The target was ribonuclease H from Bacillota.

Target sequence: MKKKVYAVRKGRETGIFYSWKECETHVKGYSGAQYRSFPSKKEAQQYLSSTLIQNKKHQVSPPPQNIKEQPTKLRSSGVSQESIVEVYIDGSYNMKRKIAGYGLVMIVQNQVYLKDFSAYPYSDVTATHNVGAELMGARRAVELALANGWKHMILYYDYTGIENFATKAWRAKNPQTKEYQDFMQKYMRNIKIQFVKVKAHSGNEYNDLADRLAKYATNL

Starting minibinder sequence: MERYLPRVTAKYDGDLAEISIYTVPGDGSPAPGKGEEVLIESERVDPSELSEEEIERTLELFRLKLEVNDFDEEFIERTLDLVREELEKLRQ

Predicted structure:
Amino acid sequence: MKKKVYAVRKGRETGIFYSWKECETHVKGYSGAQYRSFPSKKEAQQYLSSTLIQNKKHQVSPPPQNIKEQPTKLRSSGVSQESIVEVYIDGSYNMKRKIAGYGLVMIVQNQVYLKDFSAYPYSDVTATHNVGAELMGARRAVELALANGWKHMILYYDYTGIENFATKAWRAKNPQTKEYQDFMQKYMRNIKIQFVKVKAHSGNEYNDLADRLAKYATNL
Amino acid sequence: MERYLPRVTAKYDGDLAEISIYTVPGDGSPAPGKGEEVLIESERVDPSELSEEEIERTLELFRLKLEVNDFDEEFIERTLDLVREELEKLRQ
């Protein structure tokens, strides 16, 4: 792990660099930069060689950011466990790629604390695709809050099942909804969740960001 | 000017493993029960399907998740090294 090699596919200059300081001059602030580190020159060369073959697979846009472009405040560990955490979630599904994804924006003390997203292949022909992703986003929100010791969350969601499966107002019948219901039943004992259903196109910037993150995730 | 160090764990949950990334204050005070360790990212992987291609895809996903939260490149690279180590252990 001693010496890393950096490969730049897109930047001010492309090629192989032997320090982060050198690589940084070519990628920092460059829109659409593509670069990666490797433990060896051989692997870095393979990354550059596969650009001609894998550009379609590995050409990714930068993740969406806040309209205000506020930095994430993750290092503020002084945030009280008594704080109310607000989380906006959304799900998306890419029909062509059969990939579901969620987006999540976590706000503490009126500041964006964390942004998250994930995507996964989805082949269950019996389930609704984007709503399943939103369920995973809600689970993720609870996991983050519990791991960080928060005891009160306001969860902003679109899909009615987010609340109704969690509270058992709806009977969960398929494996995904049953897993979600079981998780929420177990862990809502440790965190108070206020469910707030939002309407599409309400103009809320955090809901819009969560939507963009979800769609971003499905196109990775 | 505060520096945070990455801590990466892998825990089985049934047939899947959950890879989790935490930040820990860089002052050498790693007290997980004090609330100073912050979970920031996690992903579930299937250890039985961890090809080299799957490992690279997982690392790229974690990179993007860290980038959206404005972590600097040194932190990201250290974190990805640790994630790769955990993924390689799972493959064995």
């Amino acid at each position: 792990m001693k010496k890393k090699v950096y490969a730049v596919r897109k930047g001010r200059e492309t090629g192989i660099f032997y320090s982060w300081k050198e690589c940084e001059t070519h990628v920092k602030g460059y829109s659409g930069a593509q670069y990666r580190s490797f433990p060896s020159k051989k692997e870095a060369q393979q990354y550059l060689s596969s650009t001609l073959i894998q550009n379609k697979k590995h050409q990714v846009s930068p993740p969406p950011q806040n309209i205000k472009e506020q930095p994430t405040k993750l290092r503020s560990s002084g945030v009280s466990q008594e704080s109310i955490v607000e989380v906006y979630i959304d799900g998306s599904y890419n029909m062509k790629r059969k990939i579901a994804g969620y987006g999540l924006v976590m706000i503490v003390q009126n500041q964006v604390y964390l942004k998250d997203f994930s995507a996964y292949p989805y082949s269950d022909v019996t389930a609704t695709h984007n709503v399943g992703a939103e369920l995973m986003g809600a689970r993720r929100a609870v996991e983050l809050a519990l791991a960080n010791g928060w005891k009160h969350m306001i969860l902003y969601y679109d899909y009615t099942g987010i609340e109704n499966f969690a509270t058992k107002a709806w009977r969960a019948k398929n494996p995904q909804t049953k897993e979600y219901q079981d998780f929420m039943q177990k862990y809502m004992r440790n965190i108070k969740i206020q469910f707030v259903k939002v309407k599409a196109h309400s103009g809320n910037e955090y809901n819009d960001l969560a939507d963009r993150l979800a769609k971003y995730a499905t196109n990775l | 000017m505060e520096r945070y160090l990455p801590r990466v764990t892998a825990k089985y949950d049934g047939d899947l493993a959950e890879i989790s990334i935490y930040t820990v204050p860089g002052d050498g005070s790693p007290a997980p029960g004090k609330g100073e360790e912050v979970l920031i990212e996690s992903e579930r992987v299937d250890p039985s399907e961890l090809s080299e291609e799957e490992i690279e895809r997982t690392l790229e996903l974690f990179r993007l998740k860290l980038e959206v939260n404005d972590f600097d490149e040194e932190f990201i690279e250290r974190t990805l090294d640790l994630v790769r180590e955990e993924l390689e252990k799972l493959r064995q």

All structures and binding effects here are model predictions, and experiments might show otherwise.

The first variant changed binder Val68 to Leu, in the first helix, where valine lay against target Pro63, Lys115 and Phe117. Predicted affinity rose, and this became the baseline. In a shifted pose, leucine kept target Lys115 and Phe117 and reached Ile67 and Leu213, while binder Asp70 gained a salt bridge to target Lys68. The longer side chain probably filled this largely nonpolar patch better.

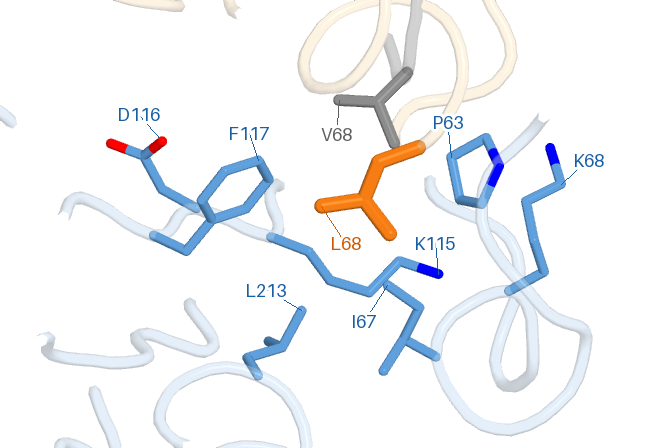
Binder Val68 (gray) to Leu (orange), with target residues including Ile67, Lys115, Phe117 and Leu213 in blue. The close-ups each come from a single predicted structure, whose polar contacts are dashed; the text counts only contacts that most of the models share.

Binder Glu36 to Gly altered a loop residue that had no lasting contact with the target. Predicted affinity was about the same, and the baseline stood. The pose shifted, but glycine also found no partner, suggesting that this side chain mattered little.

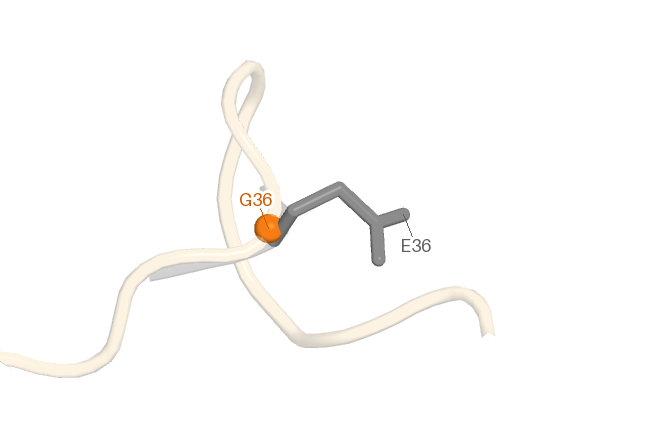
Binder Glu36 to Gly, with the old binder superposed on the new pose and no target residue close enough to draw.

Binder Glu43 to Val, Leu68 to Tyr and Asn69 to Gln came together. Glu43, in the third strand, had hydrogen-bonded to target Ser118, Leu68 had occupied the Phe117 patch, and Asn69 had bonded to the backbone of target Lys115. The predicted loss was large, and the variant was dropped. It could not be placed reliably on the target. Lost hydrogen bonds or crowding by tyrosine could have been responsible.

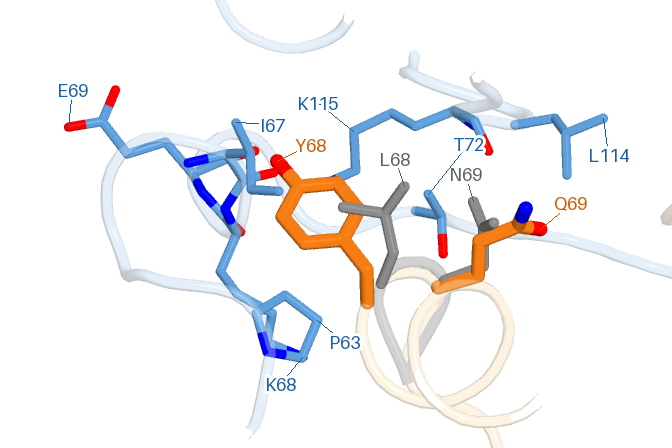
Binder Leu68 to Tyr and Asn69 to Gln, superposed on the earlier pose near target Pro63, Thr72 and Lys115.

The next variant combined binder Arg3 to Ala, Leu64 to Ser and Asn69 to Ile. Loop residue Arg3 had no regular partner, but in the first helix Leu64 touched target Val60, Pro63 and Leu220, and Asn69 touched target Thr72 and Lys115. The set was computed to be unfavorable and was discarded. The binder docked differently, with Ser64 grazing target Ala127 and Thr128, and Ile69 against target Phe165 and Trp170. Removing both a hydrophobic anchor and a hydrogen-bonding amide may have undone the original arrangement.

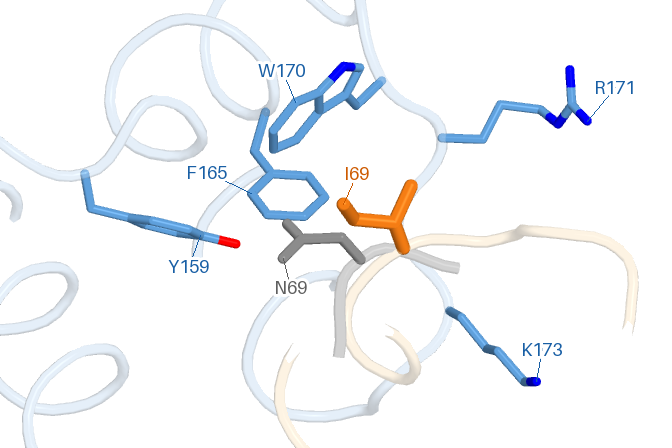
Binder Asn69 to Ile near target Phe165 and Trp170, with the old binder superposed on the new pose.

Binder Glu36 to Arg and Glu37 to Tyr changed two loop residues, of which only Glu37 brushed the target, at Asn148. Predicted affinity hardly moved, so neither was kept. Neither new side chain made a steady contact, consistent with positions outside the core interface.

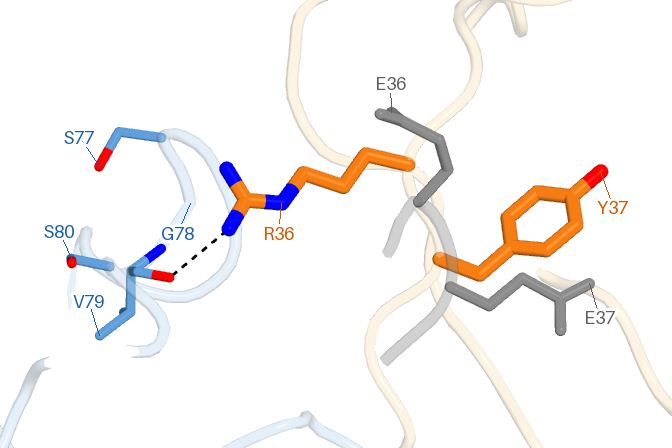
Binder Glu36 to Arg and Glu37 to Tyr, beside target Ser77 to Ser80.

In the second helix, binder Glu74 to Lys reversed a charge that sat near target Glu24. This was expected to hurt binding, and glutamate stayed. Although the swap should have relieved repulsion, lysine formed no salt bridge and the pose shifted. The contacts did not clearly explain the loss.

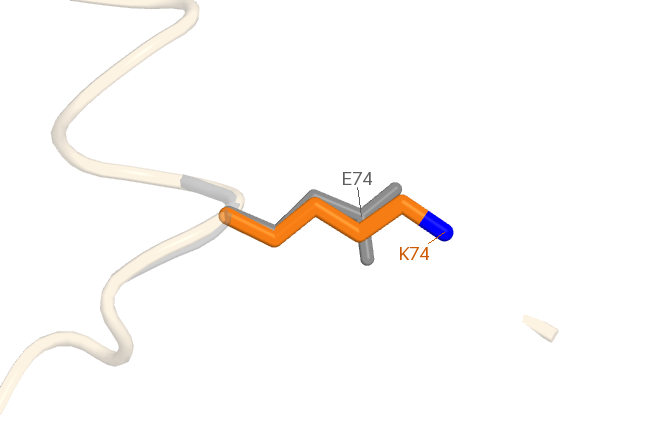
Binder Glu74 to Lys, with the old binder superposed on the new pose and no target residue within drawing range.

Binder Glu67 to Gln neutralized a first-helix residue that rested on target Pro63 and bonded through its backbone to target Lys68. The computed effect was neutral, leaving the baseline in place. Glutamine preserved both contacts, so neither seemed to need the charge.

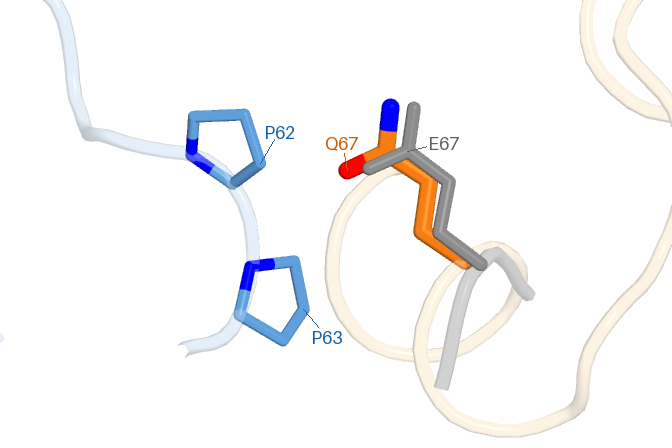
Binder Glu67 to Gln, beside target Pro62 and Pro63.

Binder Leu39 to Tyr was paired with Glu56 to Thr. Leu39, in the third strand, lay on target Leu144 and Ala147 with a backbone hydrogen bond to Asn148, while Glu56, in the first helix, grazed target Phe38. Predicted affinity fell, and the pair was rejected. Tyrosine kept the packing and bonded to target Arg140, but the bond to Asn148 disappeared, as did those from binder Ser42 and Glu43. The larger ring may have displaced the strand, though its effect was not isolated.

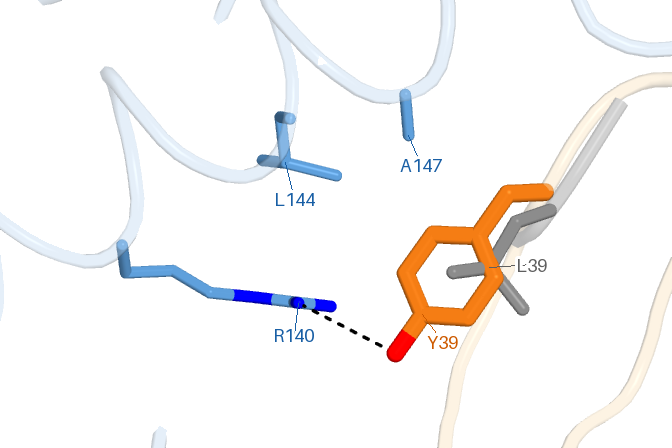
Binder Leu39 to Tyr near target Arg140, Leu144 and Ala147, with the old binder superposed on the new pose.

Another variant carried binder Lys34 to Pro, Glu36 to Gly and Glu60 to Leu. The two loop residues had no steady partners, whereas Glu60, in the first helix, touched target Val60 and formed a salt bridge with target Arg36. The result was a predicted gain, and all three entered the baseline. Pro34 settled on target Asn148 and Gly149, and Leu60 on target Lys57 and Val60. Added nonpolar contact plausibly outweighed the lost salt bridge. Gly36 alone had been neutral, but the credit could not be divided further.

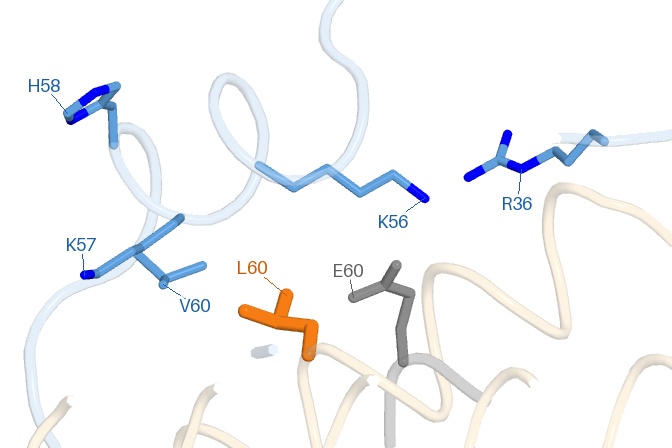
Binder Glu60 to Leu, near target Arg36, Lys57 and Val60.

Binder Asn69 to Ser came with Arg84 to Gln. Asn69 then touched target Leu114 and hydrogen-bonded to Arg75 and Lys115, while Arg84, in the second helix, had no stable contact. Predicted affinity fell sharply, and the baseline was retained. No dependable pose emerged. Serine may have been too short to reach the target backbone: every variant replacing Asn69 fared worse, although none changed it alone.

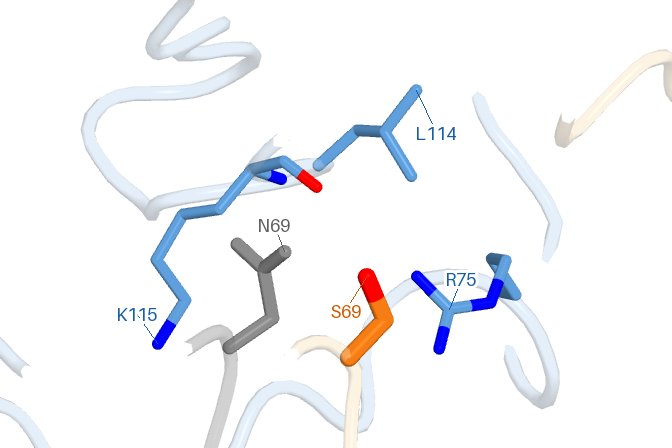
Binder Asn69 to Ser, near target Arg75, Leu114 and Lys115.

Binder Leu60 to Gln, Leu61 to Trp and Lys65 to Trp all lay in the first helix. Leu60 had touched target Lys57 and Val60, and the other two had touched target Phe117, with Lys65 also bonding to its backbone and pairing with target Asp116. This combination was computed to be strongly unfavorable and was not kept. Its placement was too uncertain to show contacts, but two bulky rings and a lost salt bridge were plausible causes.

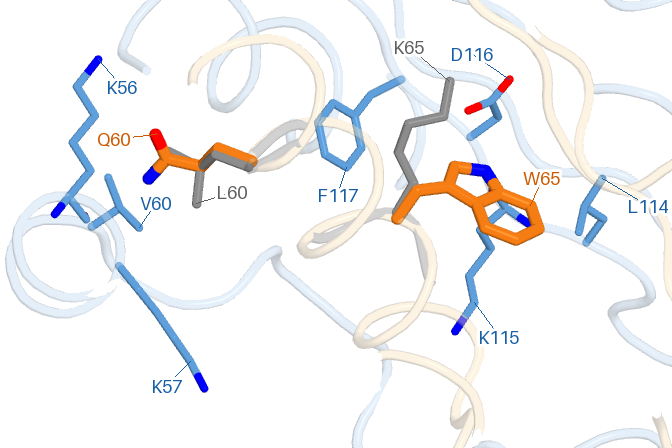
Binder Lys65 to Trp and Leu60 to Gln, superposed on the earlier pose near target Val60, Asp116 and Phe117.

Binder Glu41 to Ala and Glu67 to Ile removed two acids, one in the third strand near target Asp116, the other by then only skimming target Gln65. The pair was expected to help binding and joined the baseline. Ala41 lightly touched target Arg140, Ile67 rested on target Pro63, and in the shifted pose binder Asp27 and Pro32 engaged the target loop from Ser77 to Ser80. Relief of charge repulsion, better nonpolar packing, or both could explain the gain.

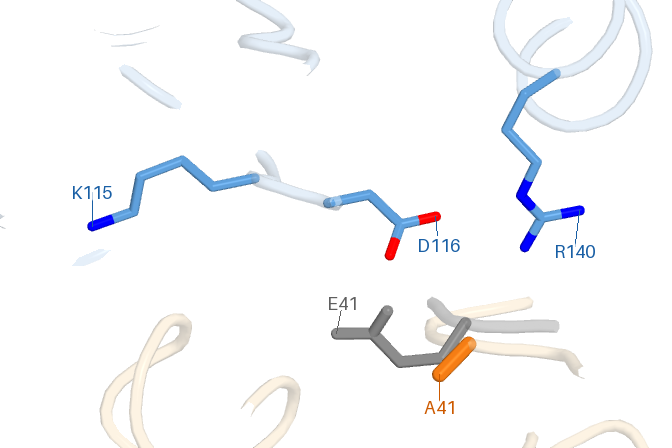
Binder Glu41 to Ala, near target Lys115, Asp116 and Arg140.

Next came binder Pro34 to Gln and Glu88 to Ala. Pro34 now only brushed target Ala147, and Glu88, in the second helix, hydrogen-bonded to target Ser37. Predicted affinity held roughly level, and neither mutation was adopted. Both positions lost contact, and the new loop contacts of binder Asp27 and Pro32 went too, suggesting that these interactions contributed little.

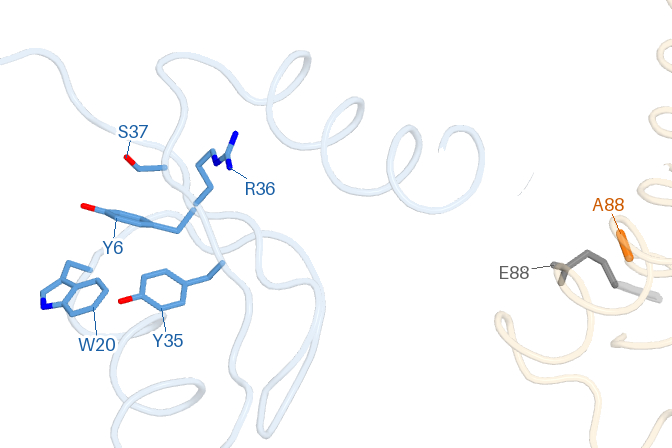
Binder Glu88 to Ala, near target Trp20, Tyr35 and Ser37.

In the second strand, binder Glu18 to Leu removed a negative charge near target Glu143. There was no clear predicted gain or loss, so the baseline stood. Leucine made no lasting contact, and the original repulsion had probably been weak.

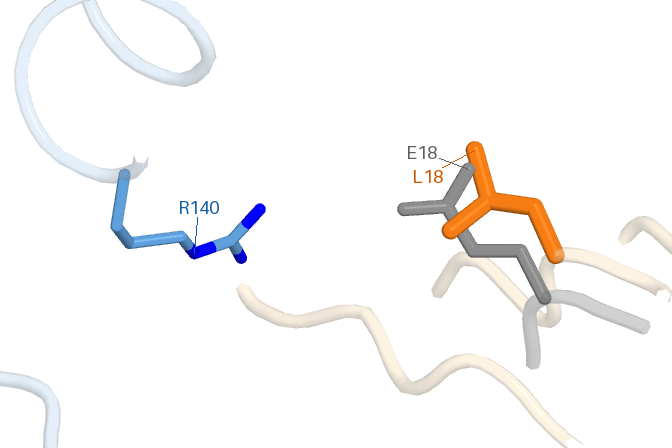
Binder Glu18 to Leu, with target Arg140.

Binder Leu39 to Phe, Lys65 to Phe and Glu85 to Arg were made together. Leu39 and Lys65 still held their sites at target Leu144 and Asp116, respectively, and Glu85, in the second helix, lay on target Trp20 near Glu24. Predicted affinity fell, and the variant was set aside. Phe39 kept its packing but, like tyrosine earlier, lost the bond to target Asn148. Phe65 touched target Leu74 and Asp116 without lysine's polar bonds, and Arg85 found no partner. Any of these losses could have contributed.

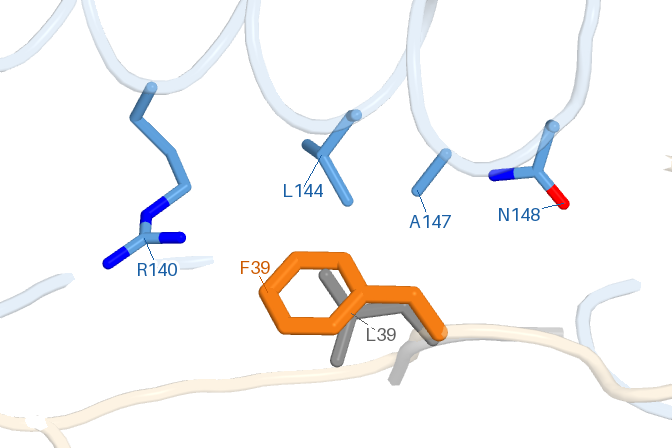
Binder Leu39 to Phe, near target Leu144, Ala147 and Asn148.

The best design overall therefore carried Lys34 to Pro, Glu36 to Gly, Glu41 to Ala, Glu60 to Leu, Glu67 to Ile and Val68 to Leu. Its predicted gain over the start was large, and its interface was modelled with confidence.

Final sequence: MERYLPRVTAKYDGDLAEISIYTVPGDGSPAPGPGGEVLIASERVDPSELSEEEIERTLLLFRLKLILNDFDEEFIERTLDLVREELEKLRQ

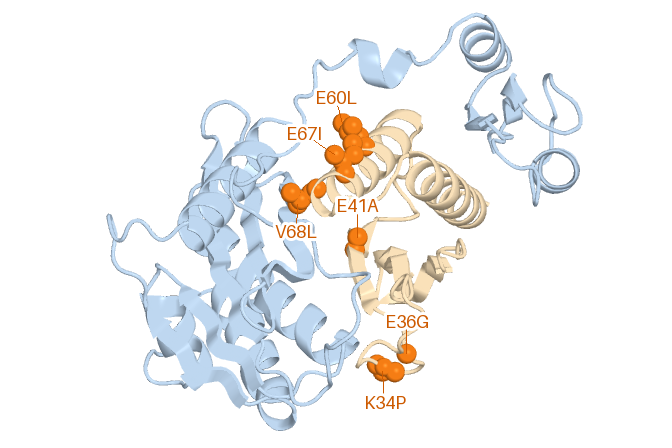
The final complex, with the target pale blue, the binder pale orange and the mutated side chains as orange spheres.

The predictions favored a binder helix with an aliphatic face: Leu60, Leu64, Ile67 and Leu68 against target Val60, Pro63, Phe117, Leu213, Tyr216 and Leu220. Beside it they favored specific polar partners, with binder Lys65 pairing with target Asp116 and binder Asn69 bonding to the backbone of target Lys115. On the binder's third strand, the preferred pattern was leucine at 39 against target Leu144 and Ala147, a small uncharged residue at 41, and hydrogen bonds from Ser42 and Glu43 to target Arg140 and Ser118. The changes to avoid were aromatics at binder positions 39, 61, 65 and 68, a small polar residue at 64, replacement of Asn69, and lysine at 74, although only the last of these was tested alone.